Ranked variants of a minibinder against a nucleotidyltransferase

Our target is a nucleotidyltransferase from Campylobacterota: MINSNEIILKLKELRPIYEKEGMKLIGIFGSFAKNSATENSDIDILYELDTKKFYERNEGFKSFLRIKEIKEELKNIFKRDIDLCAKSGLSNTGEKYILGNTIYV

We start from this 74-residue minibinder: SLEELEEAILDRVIEYTGGNPSVELATGLRLAVRWLIAMVLSGVKPVSENVREFRSVVDVLAMRDRRDQARMAQ

The predicted pose of the binder on its target:
Amino acid sequence: MINSNEIILKLKELRPIYEKEGMKLIGIFGSFAKNSATENSDIDILYELDTKKFYERNEGFKSFLRIKEIKEELKNIFKRDIDLCAKSGLSNTGEKYILGNTIYV
Amino acid sequence: SLEELEEAILDRVIEYTGGNPSVELATGLRLAVRWLIAMVLSGVKPVSENVREFRSVVDVLAMRDRRDQARMAQ
């Protein structure tokens, strides 16, 4: 089973590719970050957008379709389900819990 | 306030999508609402065009989330 260290190493490798598009990979949270993942656990990935760059590159609201495509690309790389969560979309409560348990890329 | 406007729109959108969104959907919807407000305030496009595009994105996000939840339940 893939572990959190292997996931982070791979995300560091991918980071410049997505950052060029305006998506910054921040880290992982959830079961892999808490060392409680099983063979069926999703990888929960936190990201942030350079909104001007990403929005202009992907033609406005169609940017959300590109995020969906990136999710599928990561699913194919890691061979398991991926949750992509925007840091700027967290509530104040969610921000506390998620950022406190994030392993950063 | 813009924060009150954001929360009001987000509440309506979450209700429209069936309530109880995943963390992924909830964060995506909030991001989309923020972009809607920013685009409307920019004045670059008619409000109706901004709303039309926004609704299209919400529908796609909500459809994907329901499929993901159903798949995980199997």
């Amino acid at each position: 089973m893939i572990n959190s260290n292997e996931i982070i190493l791979k995300l560091k490798e991918l980071r410049p590719i997505y950052e060029k598009e305006g998506m910054k990979l921040i880290g992982i949270f959830g079961s892999f970050a808490k060392n409680s993942a099983t063979e069926n656990s999703d990888i929960d990935i936190l990201y942030e957008l350079d909104t001007k760059k990403f929005y202009e590159r992907n033609e406005g609201f169609k940017s959300f379709l590109r995020i969906k495509e990136i999710k599928e690309e990561l699913k194919n790389i890691f061979k398991r389900d991926i949750d992509l969560c925007a840091k700027s979309g967290l509530s104040n409560t969610g921000e506390k819990y998620i950022l406190g348990n994030t392993i950063y890329v | 306030s813009l924060e009150e406007l954001e929360e009001a729109i987000l509440d309506r959108v979450i209700e429209y999508t069936g309530g109880n969104p995943s963390v992924e959907l909830a964060t995506g919807l909030r991001l989309a609402v923020r972009w809607l407000i920013a685009m409307v305030l920019s004045g670059v496009k008619p409000v109706s065009e901004n709303v039309r595009e926004f609704r299209s994105v919400v529908d796609v996000l909500a459809m994907r989330d329901r499929r993901d939840q159903a798949r995980m339940a199997q």

Every structure and outcome here is predicted rather than measured, and real binding may differ.

1. We begin with W35Y/M39D, taking the starting design as the reference. In binder helix 2, Trp35 lies against the target's Leu49, Thr51, Tyr55, Phe61, Ser63 and Phe64, and Met39 touches that same Tyr55. Here's my read on the prediction: probably no real difference in affinity. The new Tyr35 gives up target Leu49 and Ser63 but hydrogen-bonds to Thr51, while the new Asp39 hydrogen-bonds to target Tyr55. Gains and losses may cancel, and the reference stays.

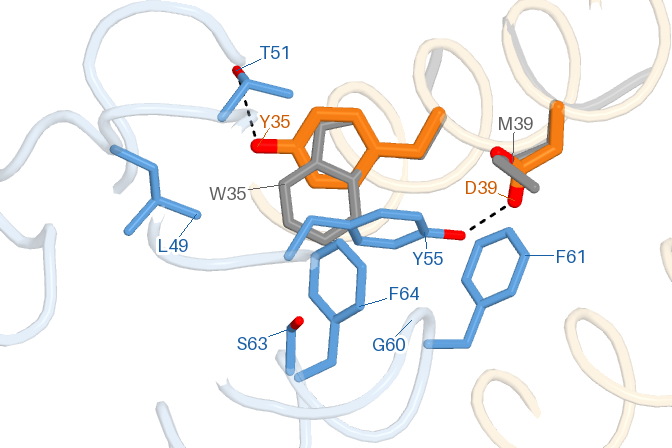
W35Y/M39D, with old side chains in gray, new ones in orange, and target residues including Thr51, Tyr55 and Phe61 in blue. Each close-up shows one of several predicted models, with close polar atoms joined by dashes; the description keeps to bonds found in a majority of the models.

2. Next is R30L/L36F, also in helix 2. Binder Arg30 hydrogen-bonds to the backbone of target Gly89, and binder Leu36 rests on target Phe61. There is reason to expect that this pair makes binding much weaker. The model cannot place the variant reliably, so we have no new contacts to inspect. The missing hydrogen-bond donor, the bulkier ring or both could be responsible.

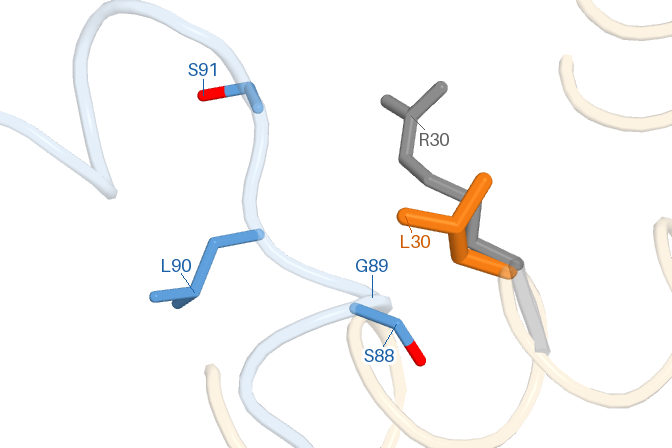
R30L overlaid on the reference pose, with target Ser88, Gly89, Leu90 and Ser91.

3. Now take R30E alone, which reverses the charge of the side chain reaching target Gly89. With it in place, the binder is predicted to bind far worse, and its position becomes uncertain. Arginine can donate a hydrogen bond to a backbone carbonyl, whereas glutamate and leucine cannot, so I infer that this position needs a donor.

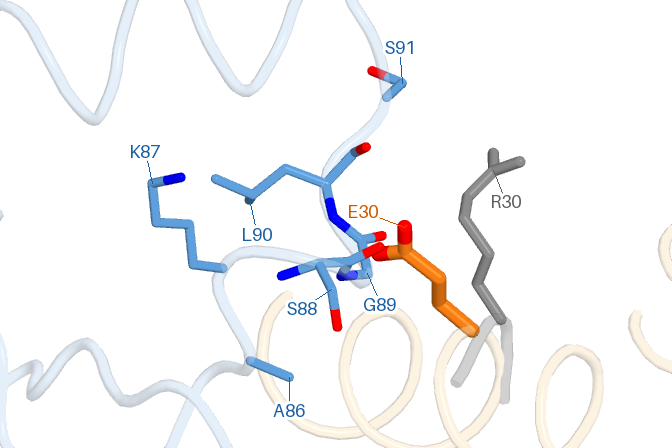
R30E overlaid on the reference pose, beside target Ala86 through Ser91.

4. E24M changes Glu24 in binder helix 2. This glutamate forms a salt bridge with target Lys71 and hydrogen-bonds to the backbone of Leu84, although it also sits near the target's negatively charged Asp83. The replacement is expected to weaken binding greatly. No dependable complex emerges. Perhaps a nonpolar side chain is poorly suited to these charges and backbone groups.

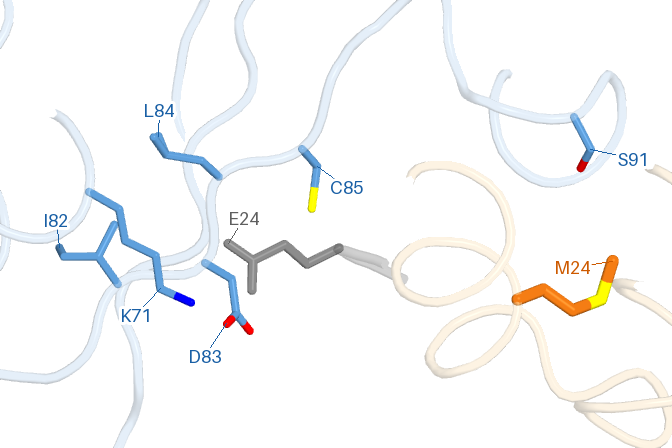
E24M overlaid on the reference pose, near target Lys71, Asp83 and Leu84.

5. L36I/D68N spans two binder helices. Leu36 in helix 2 touches target Phe61, and Asp68 in helix 3 pairs with target Lys71. In the model, the combination appears to impair binding severely, leaving the docking unresolved. Isoleucine branches closer to the backbone and asparagine removes the charge behind a salt bridge, but we cannot separate those effects.

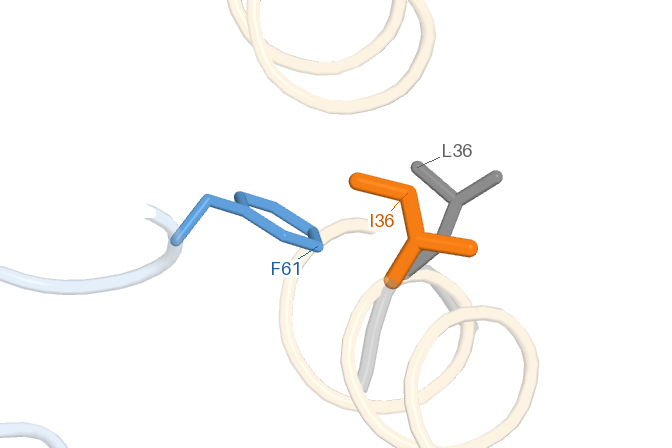
L36I overlaid on the reference pose, with target Phe61.

6. With A32G/L36V we shrink two residues of binder helix 2: Ala32, which meets target Phe64, and Leu36, which meets target Phe61. According to the prediction, this makes the binder far worse at holding the target. There is no trustworthy arrangement to examine. Both replacements remove carbon next to aromatic rings, and both favor a helix less, so packing or helix stability may suffer.

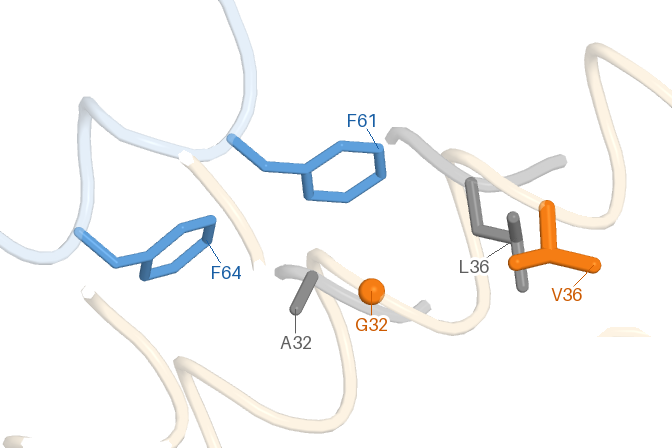
A32G/L36V overlaid on the reference pose, with target Phe61 and Phe64.

7. E24I/L31V returns to binder Glu24, the partner of target Lys71 and Leu84, and adds Leu31 in the same helix, which contacts target Phe64 and Ala86. My read is that predicted affinity takes a large loss. The model finds no convincing placement. A nonpolar residue at position 24 echoes the methionine trial, though the shorter valine could also be at fault.

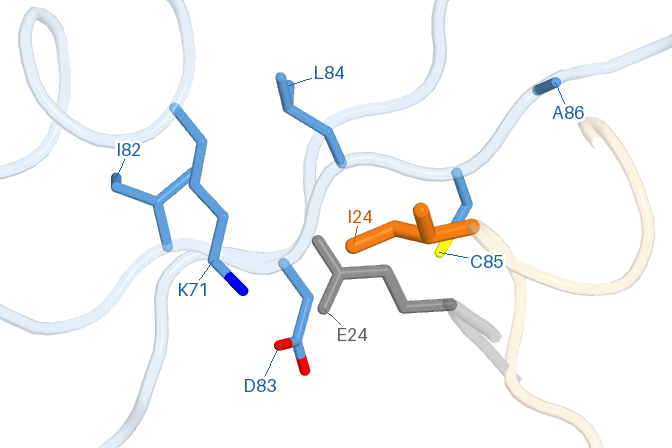
E24I overlaid on the reference pose, near target Lys71, Asp83 and Leu84.

8. E24S puts a small hydroxyl side chain where the binder's glutamate touches target Lys71, Asp83 and Leu84. We have reason to expect binding that is neither stronger nor weaker, so the starting design remains the reference. Serine loses the salt bridge, escapes the repulsion from Asp83 and keeps the hydrogen bond to the Leu84 backbone. Set beside methionine, this suggests that polarity matters more here than charge.

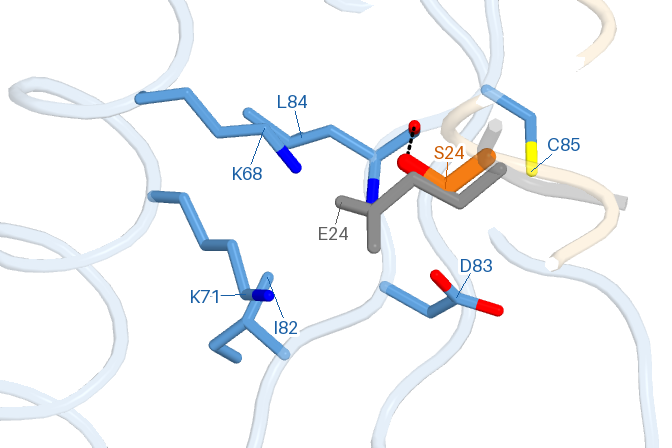
E24S, with target residues including Lys71, Asp83 and Leu84.

9. Consider T27I. Thr27, in binder helix 2, nestles against target Gly89 and Leu90. With isoleucine there, the binder is predicted to bind much worse. Its contacts cannot be assigned with confidence. Both residues branch at the same carbon, so the extra bulk or the missing hydroxyl is the likelier cause.

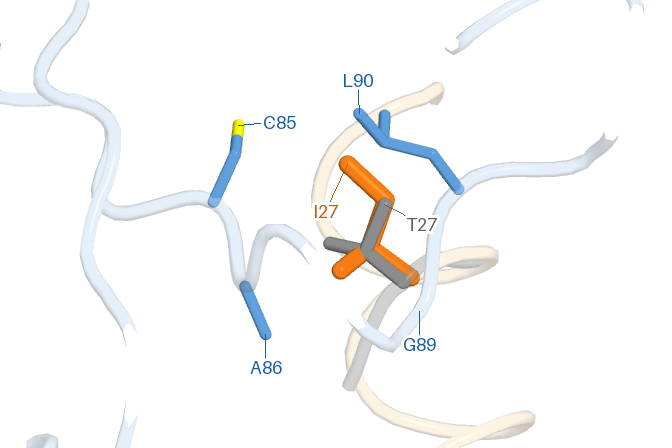
T27I overlaid on the reference pose, with target Cys85, Ala86, Gly89 and Leu90.

10. V23L/M72R alters binder Val23 in helix 2, which only grazes target Cys85 and Ile98, and binder Met72 in helix 3, which hardly reaches target Asp42. The pair is expected to improve binding, and this variant becomes the reference. Leu23 now fits against the target's Phe29, Cys85 and Leu90. Arg72 forms salt bridges with target Asp42, Asp81 and Asp83 and hydrogen-bonds to the Ile82 backbone, despite the nearby positive Lys71. Fuller hydrophobic packing and matched charges could each contribute.

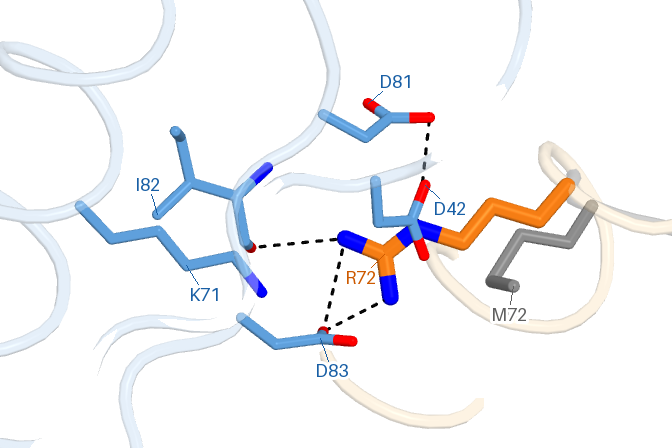
M72R, with target Asp42, Lys71, Asp81, Ile82 and Asp83.

11. On that background comes L23I/E53F. Binder Leu23 contacts target Phe29, Cys85 and Leu90, while Glu53, in binder helix 3, lies against target Phe61. These replacements appear to impair modelled binding sharply. No reliable binding geometry results. Isoleucine may fit the hydrophobic patch poorly, or the added ring may crowd Phe61.

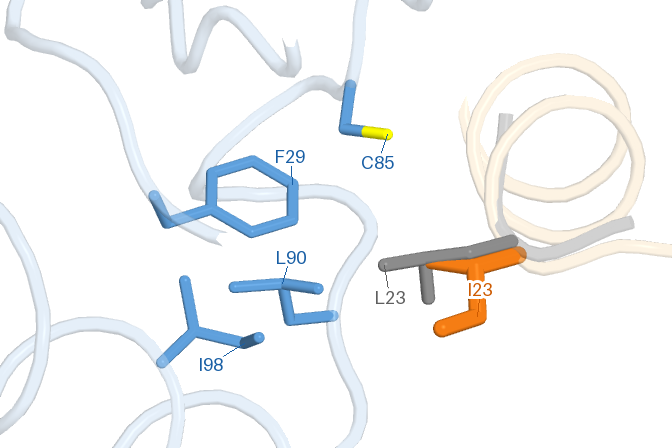
L23I overlaid on the reference pose, with target Phe29, Cys85, Leu90 and Ile98.

12. N50A/E53M changes two polar residues of binder helix 3. Asn50 just brushes target Phe61, and Glu53 rests on it. The prediction makes this binder much worse at holding the target, with no clear docking. Both variants that make position 53 nonpolar fare badly, but each carries a second replacement, and the contacts offer no explanation.

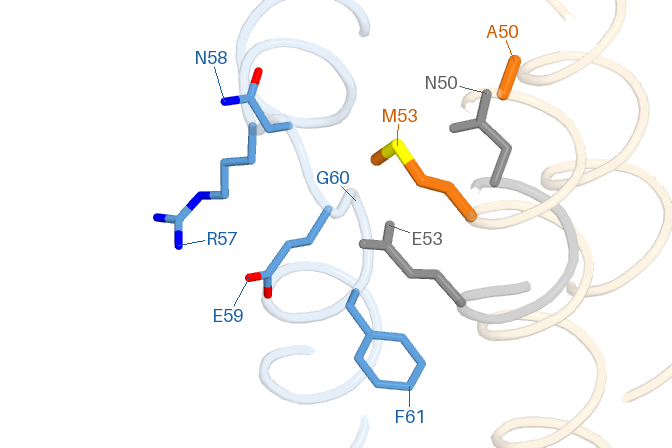
N50A/E53M, with target Arg57 through Phe61.

13. We stay in helix 3 for L61E/R72L. Binder Leu61 touches target Lys68, and binder Arg72 engages target Asp42, Asp81 and Asp83. I read the prediction as a large loss in affinity. The binder's placement is again uncertain. Leucine cannot make arginine's salt bridges, a plausible cause, although the new charge at position 61 may share the blame.

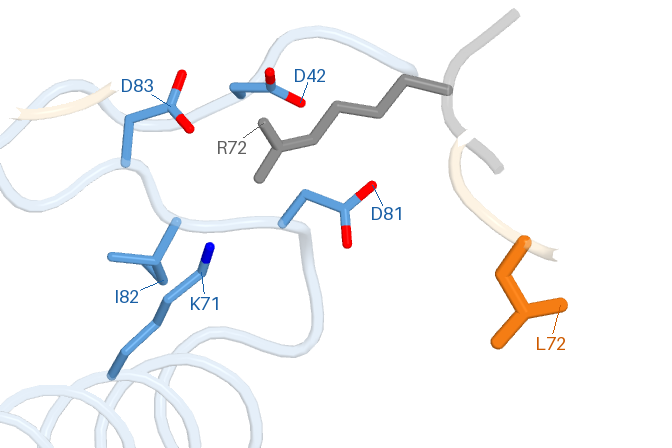
R72L overlaid on the reference pose, near target Asp42, Asp81 and Asp83.

14. T27F revisits binder Thr27, which in this reference touches target Ala86, Gly89 and Leu90 and hydrogen-bonds to the Ala86 backbone. There is reason to expect far weaker binding, and the model settles on no credible complex. Like isoleucine, phenylalanine is larger and lacks the hydroxyl, so I suspect this site needs something small and polar.

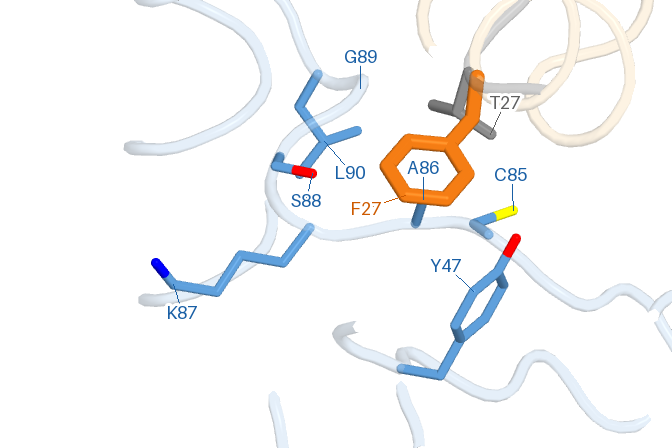
T27F overlaid on the reference pose, near target Ala86, Gly89 and Leu90.

15. Now for E24D/L61F. Binder Glu24 currently forms salt bridges with target Lys68 and Lys71, and binder Leu61 leans on that Lys68. With both replacements in place, the binder is predicted to bind worse. Yet Asp24 keeps both bridges and hydrogen-bonds to the backbone of target Leu84, while the new phenylalanine reaches target Phe64, Leu65 and Lys68. The shorter aspartate does lose packing against target Lys71 and Asp83, but the contacts don't clearly explain the result.

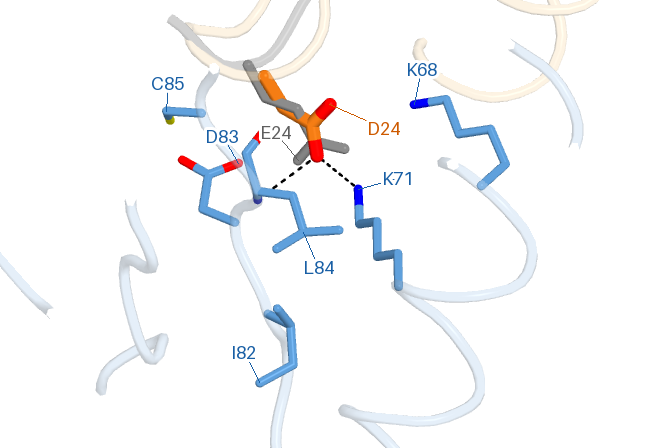
E24D, with target residues including Lys68, Lys71, Asp83 and Leu84.

16. R64S replaces Arg64 of binder helix 3, which lies against target Lys68. It is expected to improve binding greatly, and we carry it forward in the reference. Serine makes only glancing contact with that lysine. Elsewhere, binder Trp35 gains target Leu49, Thr51 and Ser63 while leaving Gly60, and binder Leu31 loses target Ala86. Removing a bulky positive side chain beside a lysine probably relieves repulsion and may let the interface resettle.

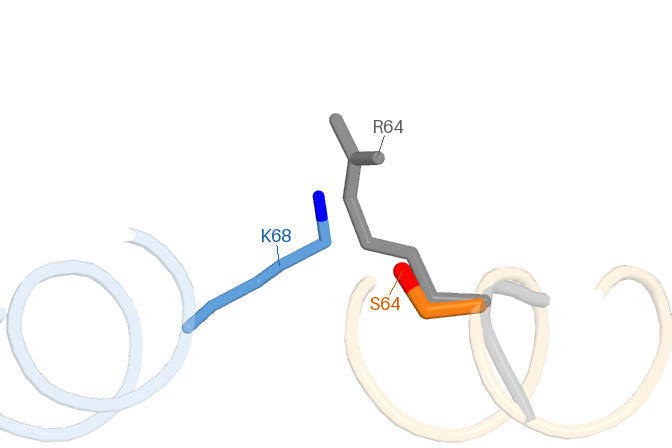
R64S, with target Lys68.

17. R72K swaps one positive residue for another where binder helix 3 meets target Asp42, Asp81 and Asp83. It appears to have essentially no effect on predicted binding, so the reference keeps arginine. Lysine bridges to Asp42 and Asp83 but not Asp81, and the contacts of binder Leu31 and Trp35 shift. The positive charge seems to matter more than its exact shape.

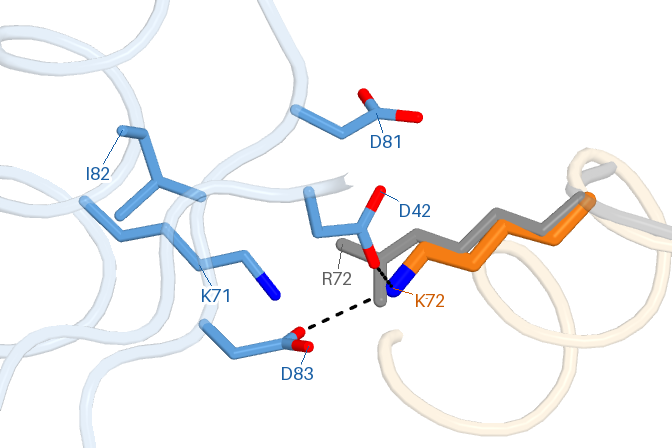
R72K, with target residues including Asp42, Asp81 and Asp83.

18. Here W35Y comes on its own. Trp35, in binder helix 2, covers target Leu49, Thr51, Tyr55, Phe61, Ser63 and Phe64. According to the prediction, tyrosine makes the binder better at holding the target, and this becomes the reference. Tyr35 sits against target Tyr55, Gly60, Phe61 and Phe64. Binder Leu31 regains target Ala86 and binder Val57 reaches target Leu65, while binder Met39 leaves target Tyr55. The smaller ring may let its neighbors seat better. In the first trial, M39D or the different background may have masked that benefit.

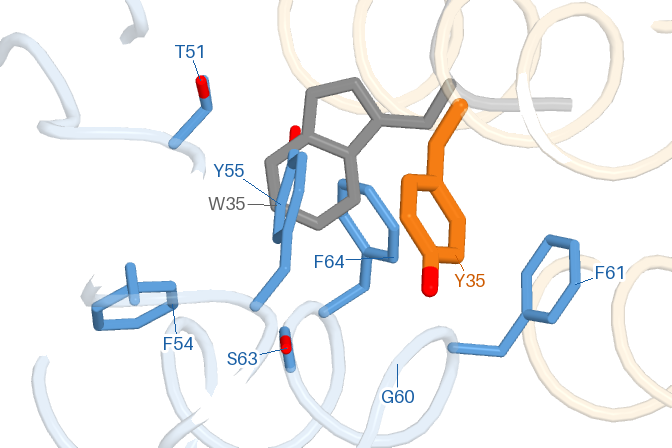
W35Y, with target residues including Tyr55, Gly60, Phe61 and Phe64.

The best design overall carries V23L/W35Y/R64S/M72R. Its interface is confidently modelled, and its predicted binding is far better than that of the starting design. Here is its sequence: SLEELEEAILDRVIEYTGGNPSLELATGLRLAVRYLIAMVLSGVKPVSENVREFRSVVDVLAMSDRRDQARRAQ

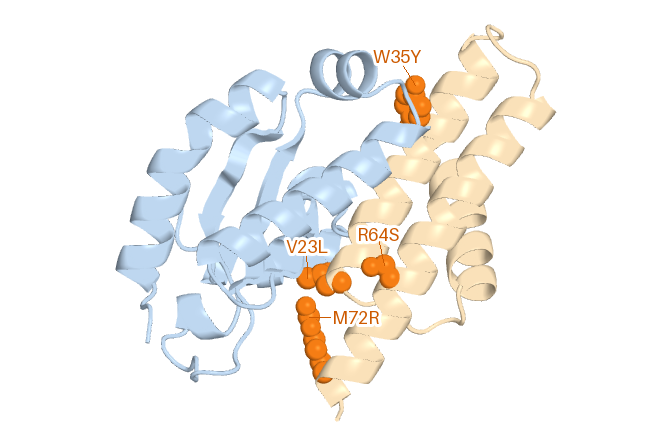
The final complex, with the target in pale blue, the binder in pale orange and side chains that differ from the start as orange spheres.

So what does this target want? Along binder helix 2, the predictions favor hydrogen bonds to the target backbone between Leu84 and Gly89. That means a polar residue such as glutamate or serine at 24, the small threonine at 27 and arginine at 30, with the untested Arg34 alongside. They also favor leucine at 23 against target Phe29 and Cys85, and tyrosine at 35 among target Tyr55, Phe61 and Phe64. Binder Leu31, Ala32, Leu36, Glu53, Phe54 and Val57 complete the cover of that aromatic patch, though none is tested alone.

On helix 3, the predictions favor a small neutral residue at 64, beside target Lys68, and arginine or lysine at 72, facing the target's aspartates, with binder Asp68 still paired to target Lys71. They argue against nonpolar residues at 24, larger hydrophobic ones at 27, losing the donor at 30 and keeping arginine at 64. Less certainly, because the evidence comes from paired replacements, they also discourage reshaping the binder's interface leucines or making position 53 nonpolar.